# Designing a minibinder against a HeH/LEM domain protein

How can a small helical protein hold a surface that is partly greasy and partly polar? The target, a HeH/LEM domain-containing protein from Kleczkowskavirus, offers a helix rich in alanine, valine and tryptophan beside a strand and loop bearing serines, a histidine and accessible backbone groups. A binder must cover the nonpolar side chains without leaving buried polar groups unpaired.

Target sequence: MQIFNTSESHLVLPDGPTVPAKANRIVQDDEWAKKASNAVVKAWIAAGALVVKTDDGEEVSVIDTDAAADDGLPQSNGDAGDAGETTPKTEAELNELKNDELKALIEAAGGEVKSTWNKGDLVKQALELKV

Starting binder: SNPEMRRVRTQKEHLRALNELTSLKAAGASKKAIRRVKNRLNRMIDRHLASGFASRNQLIMFAAIRREIAQ

Here is the predicted structure of the unmutated complex.
Amino acid sequence: MQIFNTSESHLVLPDGPTVPAKANRIVQDDEWAKKASNAVVKAWIAAGALVVKTDDGEEVSVIDTDAAADDGLPQSNGDAGDAGETTPKTEAELNELKNDELKALIEAAGGEVKSTWNKGDLVKQALELKV
Amino acid sequence: SNPEMRRVRTQKEHLRALNELTSLKAAGASKKAIRRVKNRLNRMIDRHLASGFASRNQLIMFAAIRREIAQ
Repeated sequence: MQIFNTSESHLVLPDGPTVPAKANRIVQDDEWAKKASNAVVKAWIAAGALVVKTDDGEEVSVIDTDAAADDGLPQSNGDAGDAGETTPKTEAELNELKNDELKALIEAAGGEVKSTWNKGDLVKQALELKV
Repeated sequence: SNPEMRRVRTQKEHLRALNELTSLKAAGASKKAIRRVKNRLNRMIDRHLASGFASRNQLIMFAAIRREIAQ
């Protein structure tokens, strides 16, 4: 597998290697299978920070094989995964919101907001509610 | 030291702690043991977020870890 880092900062794979900004690393297929199960790696692929290609140059993605704009097999049962197109807001997106905006999202999702919470608390609650 | 090297070290630390959490869940560890690792990960994430220096890659990582914690 060729593992490309499209981002502006270094990416550390589980148990290595580190993929430098705007560079790639080769990871053996059996080792990559272990790393690809990691939730952080899946999130980086879904966000486009990591691009995975086979040795023959075919891109591998949990979401890029929408096969003629199909979301995969009809029986995939609603993206039970956290594929980017159906995933609630990321922590990065939530951190860009103001405290009042986060409170509104949490309350709209049915969550409780305490007036003593700081931004970190609000982001954590929003992630738990999957807003 | 170099800020990017600090970010690399932080990513390694969070990945190790996440792997510990995943391993404890797979082994059927006690709820107390699992909660201790979850709390440590949350504190690590909160501290780095409060610093204001998290990269976009680290923000994506933290969101994924919090989803795993919530499960």

The 71-residue binder faces this site with helices 1 and 3. Each round alters the working design, meaning the best so far, and is judged against it. All structures and binding effects here are computed predictions, not measurements.

## Round 1: P3M

Problem: With P3M, near the start of helix 1, is the binder predicted to become less sticky toward the target?

Solution: No, it is predicted to become stickier. Neither proline nor methionine makes lasting target contact here, so any benefit is probably indirect, perhaps a change in how the helix begins. The pose shifts, and P3M enters the working design.

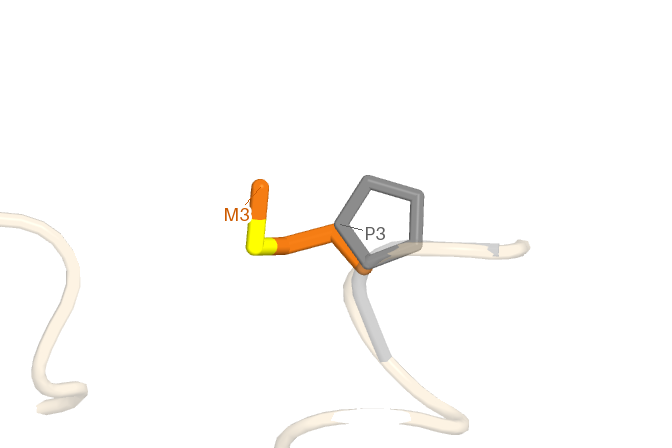
Close-up of P3M, with the old side chain gray and the new one orange; target residues, blue in these views, are too distant to appear. These views use one predicted model apiece and draw its polar contacts as dashes; the text counts only contacts that most of the models share.

## Round 2: L18Y

Problem: Does L18Y, in helix 1, impair predicted binding?

Solution: No, predicted binding is essentially intact. Leucine only grazes target Asn38 and Val40, and tyrosine brushes these and Ala39. The pose shifts, and binder Gln11 loses the packing it has against target Trp44 in the working design. This peripheral position seems to have room for a ring but little use for it. Leu18 stays.

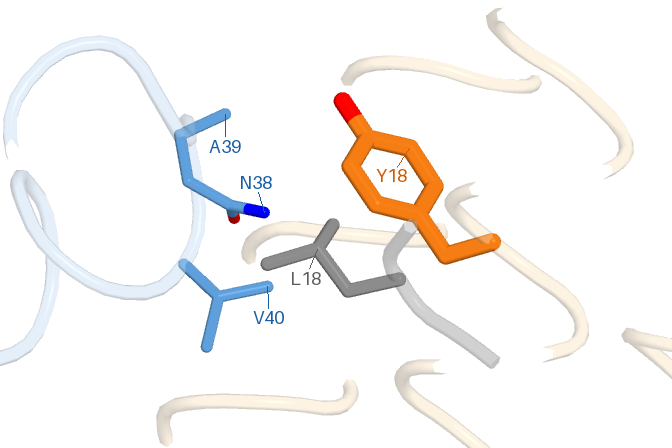
Close-up of L18Y with target Asn38, Ala39 and Val40.

## Round 3: E4F

Problem: Classify E4F, in helix 1, as affinity-enhancing, affinity-reducing or neutral in the prediction.

Solution: Strongly affinity-reducing, as modelled. Binder Glu4 lies against target Ser9 and His10 and hydrogen-bonds to the His10 backbone. Phenylalanine, in a shifted pose, keeps only the packing on His10. Its ring cannot replace that hydrogen bond, which probably explains the loss. Glu4 stays.

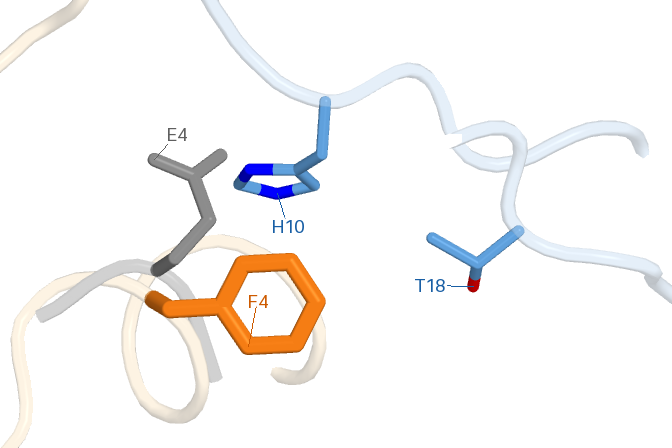
Close-up of E4F with target His10 and Thr18.

## Round 4: E4F and L15I

Problem: Would one anticipate weaker predicted binding from E4F together with L15I, both in helix 1?

Solution: Yes, far weaker binding is predicted. The pose shifts and Phe4 has no persistent contact. Binder Leu15 spans target Val12, Pro14 and Val40, whereas isoleucine holds only Pro14. A new hydrogen bond from binder Asn19 to target Asn38 does not rescue the pair. Since E4F alone is already very costly, the share due to L15I is unclear. Neither is kept.

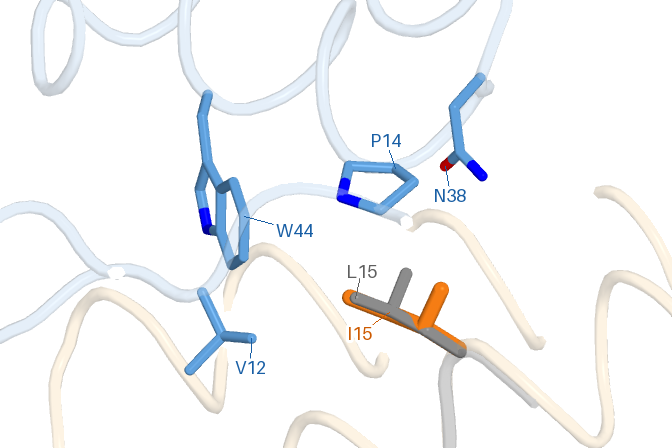
Close-up of L15I with target Val12, Pro14, Asn38 and Trp44.

## Round 5: M61I

Problem: Statement: M61I, in helix 3, would impair predicted recognition of the target. True?

Solution: True, predicted recognition is severely impaired. Binder Met61 nestles against target Val40 and Trp44, but the variant cannot be placed reliably, so its contacts are unknown. Isoleucine is also hydrophobic, but it is shorter and branches near the backbone, suggesting that this spot needs methionine's reach and flexibility. Met61 stays.

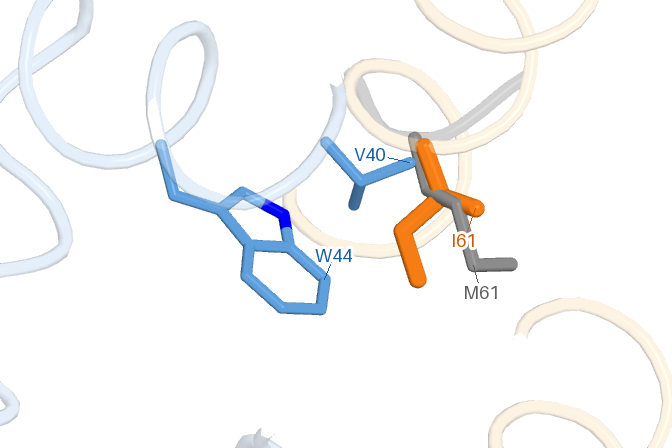
Close-up of M61I, overlaid on the working design's pose, with target Val40 and Trp44.

## Round 6: L15A and R35Q

Problem: Should L15A in helix 1 with R35Q in helix 2 be considered a predicted gain-of-binding variant?

Solution: No, it is predicted to lose much of its binding. The pose shifts, and alanine gives up all of leucine's packing on target Val12, Pro14 and Val40. Binder position 35 makes no sustained contact in either form. Lost nonpolar cover at position 15 is the likelier cause, though the substitutions are not separated. Both are dropped.

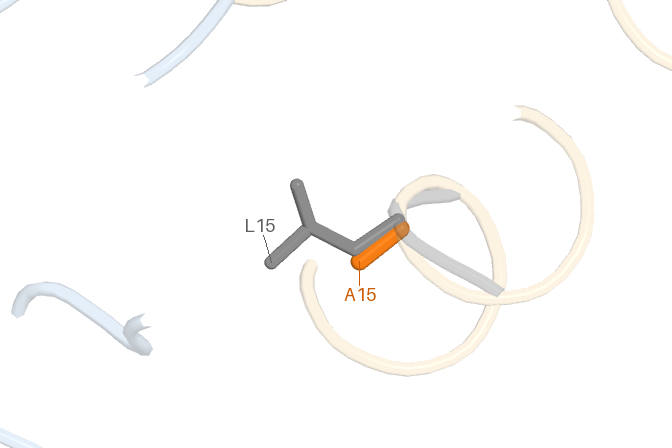
Close-up of L15A, with no target residue near enough to draw.

## Round 7: N57K

Problem: With N57K, in helix 3, is the binder predicted to become less sticky?

Solution: Yes, far less sticky in the prediction. Binder Asn57 hydrogen-bonds to target Ser7, Ser9 and the Ser9 backbone, rests on Leu11, and bonds to Trp44 through its own backbone. The lysine variant has no trustworthy pose. A long, positive side chain that cannot accept hydrogen bonds plausibly suits this polar niche poorly. Asn57 stays.

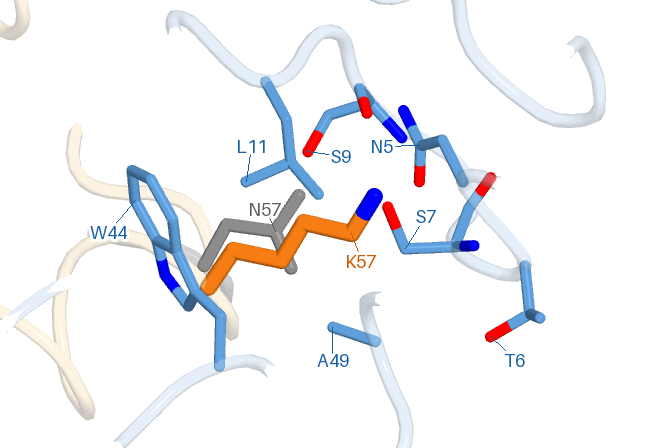
Close-up of N57K, overlaid on the working design's pose, with target residues including Ser7, Ser9, Leu11 and Trp44.

## Round 8: R56L and A64Y

Problem: Do R56L and A64Y, both in helix 3, impair predicted binding?

Solution: Yes, predicted binding is greatly impaired. Binder position 56 has no regular contact before or after. Ala64 sits against target Val40, whereas tyrosine meets Ala43 instead. As the pose shifts, binder Gln11, Ile60 and Ile65 lose their packing on target Trp44, Ala47 and Val40, respectively. The ring may wedge the helices apart, although R56L could contribute. Neither is kept.

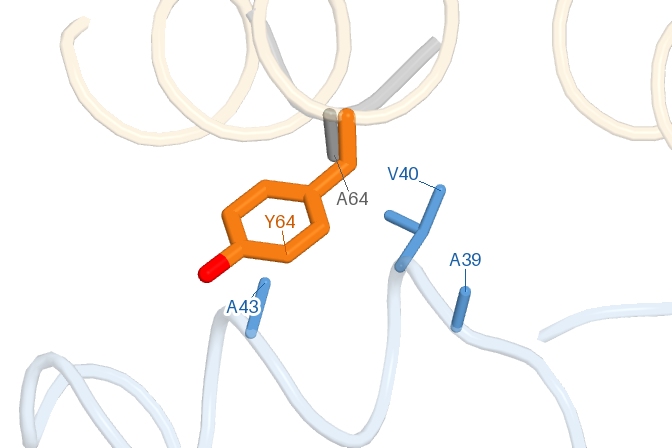
Close-up of A64Y with target Ala39, Val40 and Ala43.

## Round 9: E68Y

Problem: Classify the predicted effect of E68Y, late in helix 3, as affinity-enhancing, affinity-reducing or neutral.

Solution: Sharply affinity-reducing in the model. Binder Glu68 leans on target Ala39, and the variant yields no dependable pose. A rigid ring may fit this edge less well than a flexible, charged chain, but the modest original contact does not explain so large an effect. Glu68 stays.

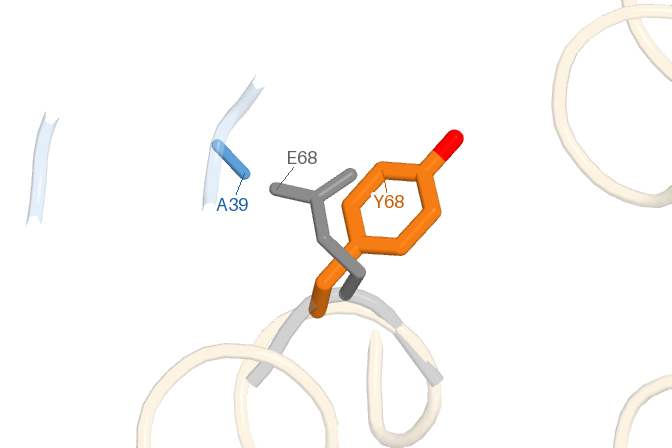
Close-up of E68Y, overlaid on the working design's pose, with target Ala39.

## Round 10: K25R and F53R

Problem: Would one anticipate weaker predicted binding from K25R in helix 1 with F53R in the loop before helix 3?

Solution: No, better binding is predicted. The pose shifts, but neither position holds the target before or after, so contacts offer no explanation. The pair adds positive charge, which might suit this acidic target, though that is conjecture and neither substitution can be credited alone. Both join P3M in the working design.

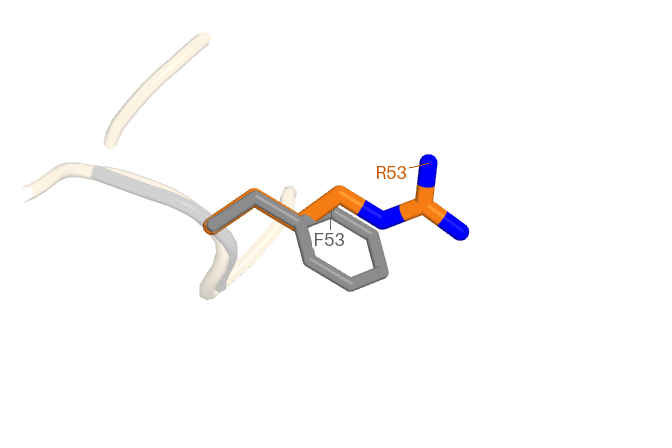
Close-up of F53R, with no target residue within drawing range.

## Round 11: K12A and L59Y

Problem: Statement: K12A in helix 1 with L59Y in helix 3 would impair predicted recognition. True?

Solution: True, predicted recognition is impaired. Binder Lys12 packs against target Val12, which alanine scarcely reaches. Binder Leu59 skims target Gly72, while tyrosine finds no stable contact. The binder adopts a different pose, and this pair alone cannot show which substitution is responsible. Both are dropped.

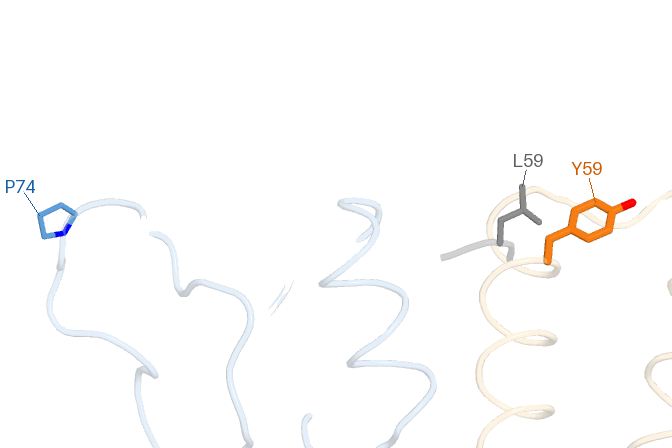
Close-up of L59Y with target Pro74.

## Round 12: L15V and L59V

Problem: Should L15V in helix 1 with L59V in helix 3 be considered a predicted gain-of-binding variant?

Solution: No, the predicted loss of binding is large. Like isoleucine, valine at binder position 15 keeps target Pro14 but loses Val12 and Val40. Again the pose shifts and binder Asn19 bonds to target Asn38. Position 59 loses only its faint touch on target Gly72. Leucine's reach at position 15 appears important, although every replacement there comes with a second substitution. Both leucines stay.

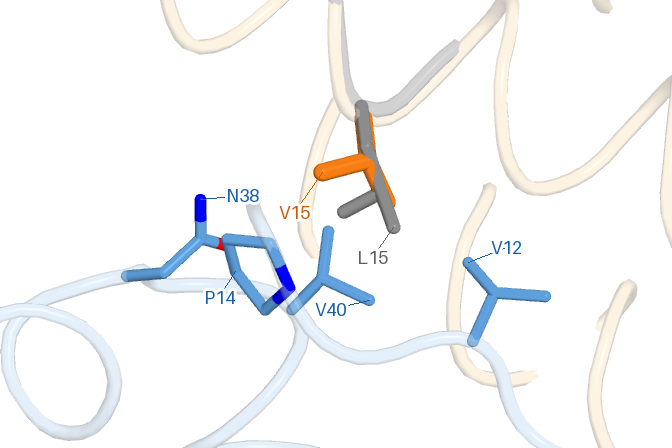
Close-up of L15V with target Val12, Pro14, Asn38 and Val40.

## Round 13: N57E and R67A

Problem: With N57E and R67A, both in helix 3, is the binder predicted to become less sticky?

Solution: No, it is predicted to be about equally sticky. Binder Glu57 packs against target Ser7, Ser9 and Leu11, keeping a hydrogen bond to Ser9 and its backbone bond to Trp44. The bonds to Ser7 and the Ser9 backbone disappear. In the shifted pose, binder position 67 no longer grazes target Ala43, and Ile60 leaves Ala47. Glutamate, like asparagine and unlike lysine, accepts hydrogen bonds, which may explain the tolerance. The working design is unchanged.

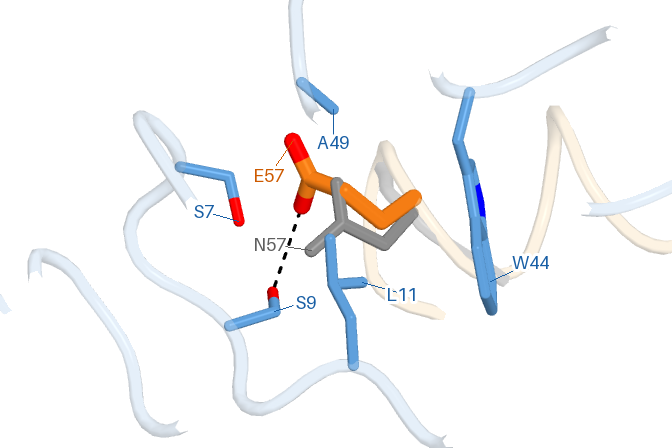
Close-up of N57E with target Ser7, Ser9, Leu11, Trp44 and Ala49.

## Round 14: K12A

Problem: Does K12A on its own impair predicted binding?

Solution: Yes, predicted binding is impaired. Packing on target Val12 dwindles to a light touch and the binder takes a different pose, so K12A could account for round 11 without L59Y. Lysine's hydrocarbon stem probably covers the valine in a way that alanine's methyl group cannot. Lys12 stays.

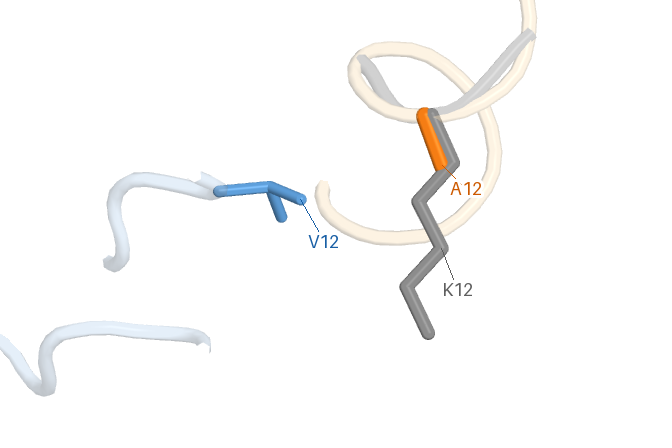
Close-up of K12A with target Val12.

## Round 15: N39D

Problem: Classify N39D, in binder helix 2, as affinity-enhancing, affinity-reducing or neutral in the prediction.

Solution: Roughly neutral, as computed. The pose shifts, but neither asparagine nor aspartate engages the target, and a similarly sized replacement away from the interface seems to matter little. Asn39 stays.

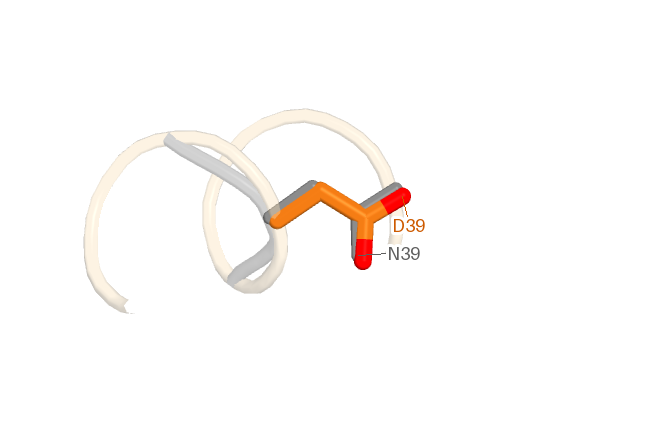
Close-up of N39D, with no target residue close enough to show.

## Round 16: I65P

Problem: Would one anticipate weaker predicted binding from I65P, in helix 3?

Solution: Yes, much weaker binding is predicted. Binder Ile65 packs against target Val40, and the variant has no credible pose. Proline lacks the backbone hydrogen that a helix needs, so it may distort helix 3 as well as remove that packing. Ile65 stays.

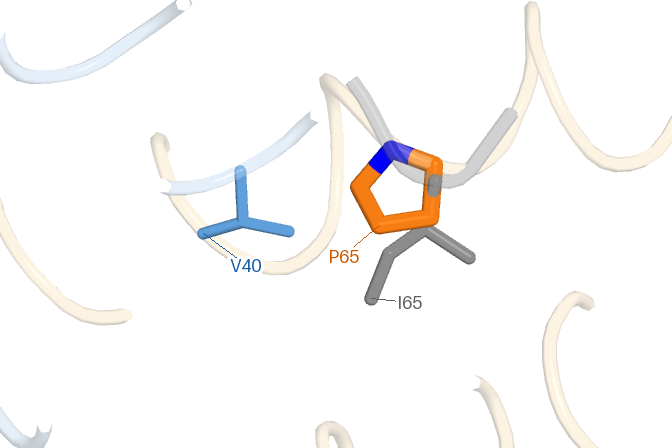
Close-up of I65P, overlaid on the working design's pose, with target Val40.

## Round 17: I60M and A70E

Problem: Statement: I60M with A70E, both in helix 3, would impair predicted recognition. True?

Solution: True, predicted recognition suffers. Binder Ile60 covers target Ala43, Trp44 and Ala47, while methionine loses Ala43 as the pose shifts. Binder position 70 makes no lasting contact either way. Isoleucine's branched shape may fit this patch better, but A70E could share the blame. Neither is kept.

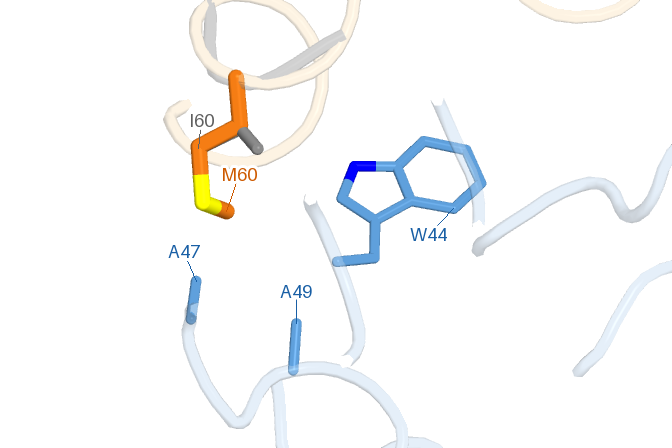
Close-up of I60M with target Trp44, Ala47 and Ala49.

## What this target wants

The best design comes from round 10 and carries P3M, K25R and F53R. It is predicted to bind better than the start, with a confidently modelled interface, although none of these substitutions holds the target directly.

Final binder: SNMEMRRVRTQKEHLRALNELTSLRAAGASKKAIRRVKNRLNRMIDRHLASGRASRNQLIMFAAIRREIAQ

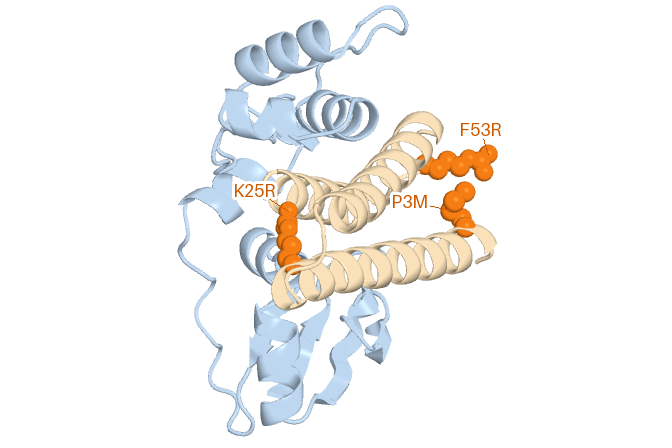
The final complex, with the target pale blue, the binder pale orange and the side chains that differ from the start as orange spheres.

The predictions favor closely fitted nonpolar side chains around target Val40 and Trp44: flexible Met61, branched Ile60 and Ile65, small Ala64, and Leu15 bridging to target Val12 and Pro14. The evidence for positions 15, 60 and 64 comes only from paired substitutions. Binder position 12 appears to need a chain long enough to cover target Val12, alongside binder Val8 and Gln11, which are never varied.

Along the target's polar stretch from Ser7 to His10, the predictions favor hydrogen-bonding partners: glutamate at binder position 4 and asparagine, or possibly glutamate, at 57. They disfavor aromatic rings at 4, 68 and probably 64, lysine at 57, isoleucine at 61, shortening at 12 or 15, and proline within helix 3. The modelled gains come from preserving this contact surface while changing residues outside it.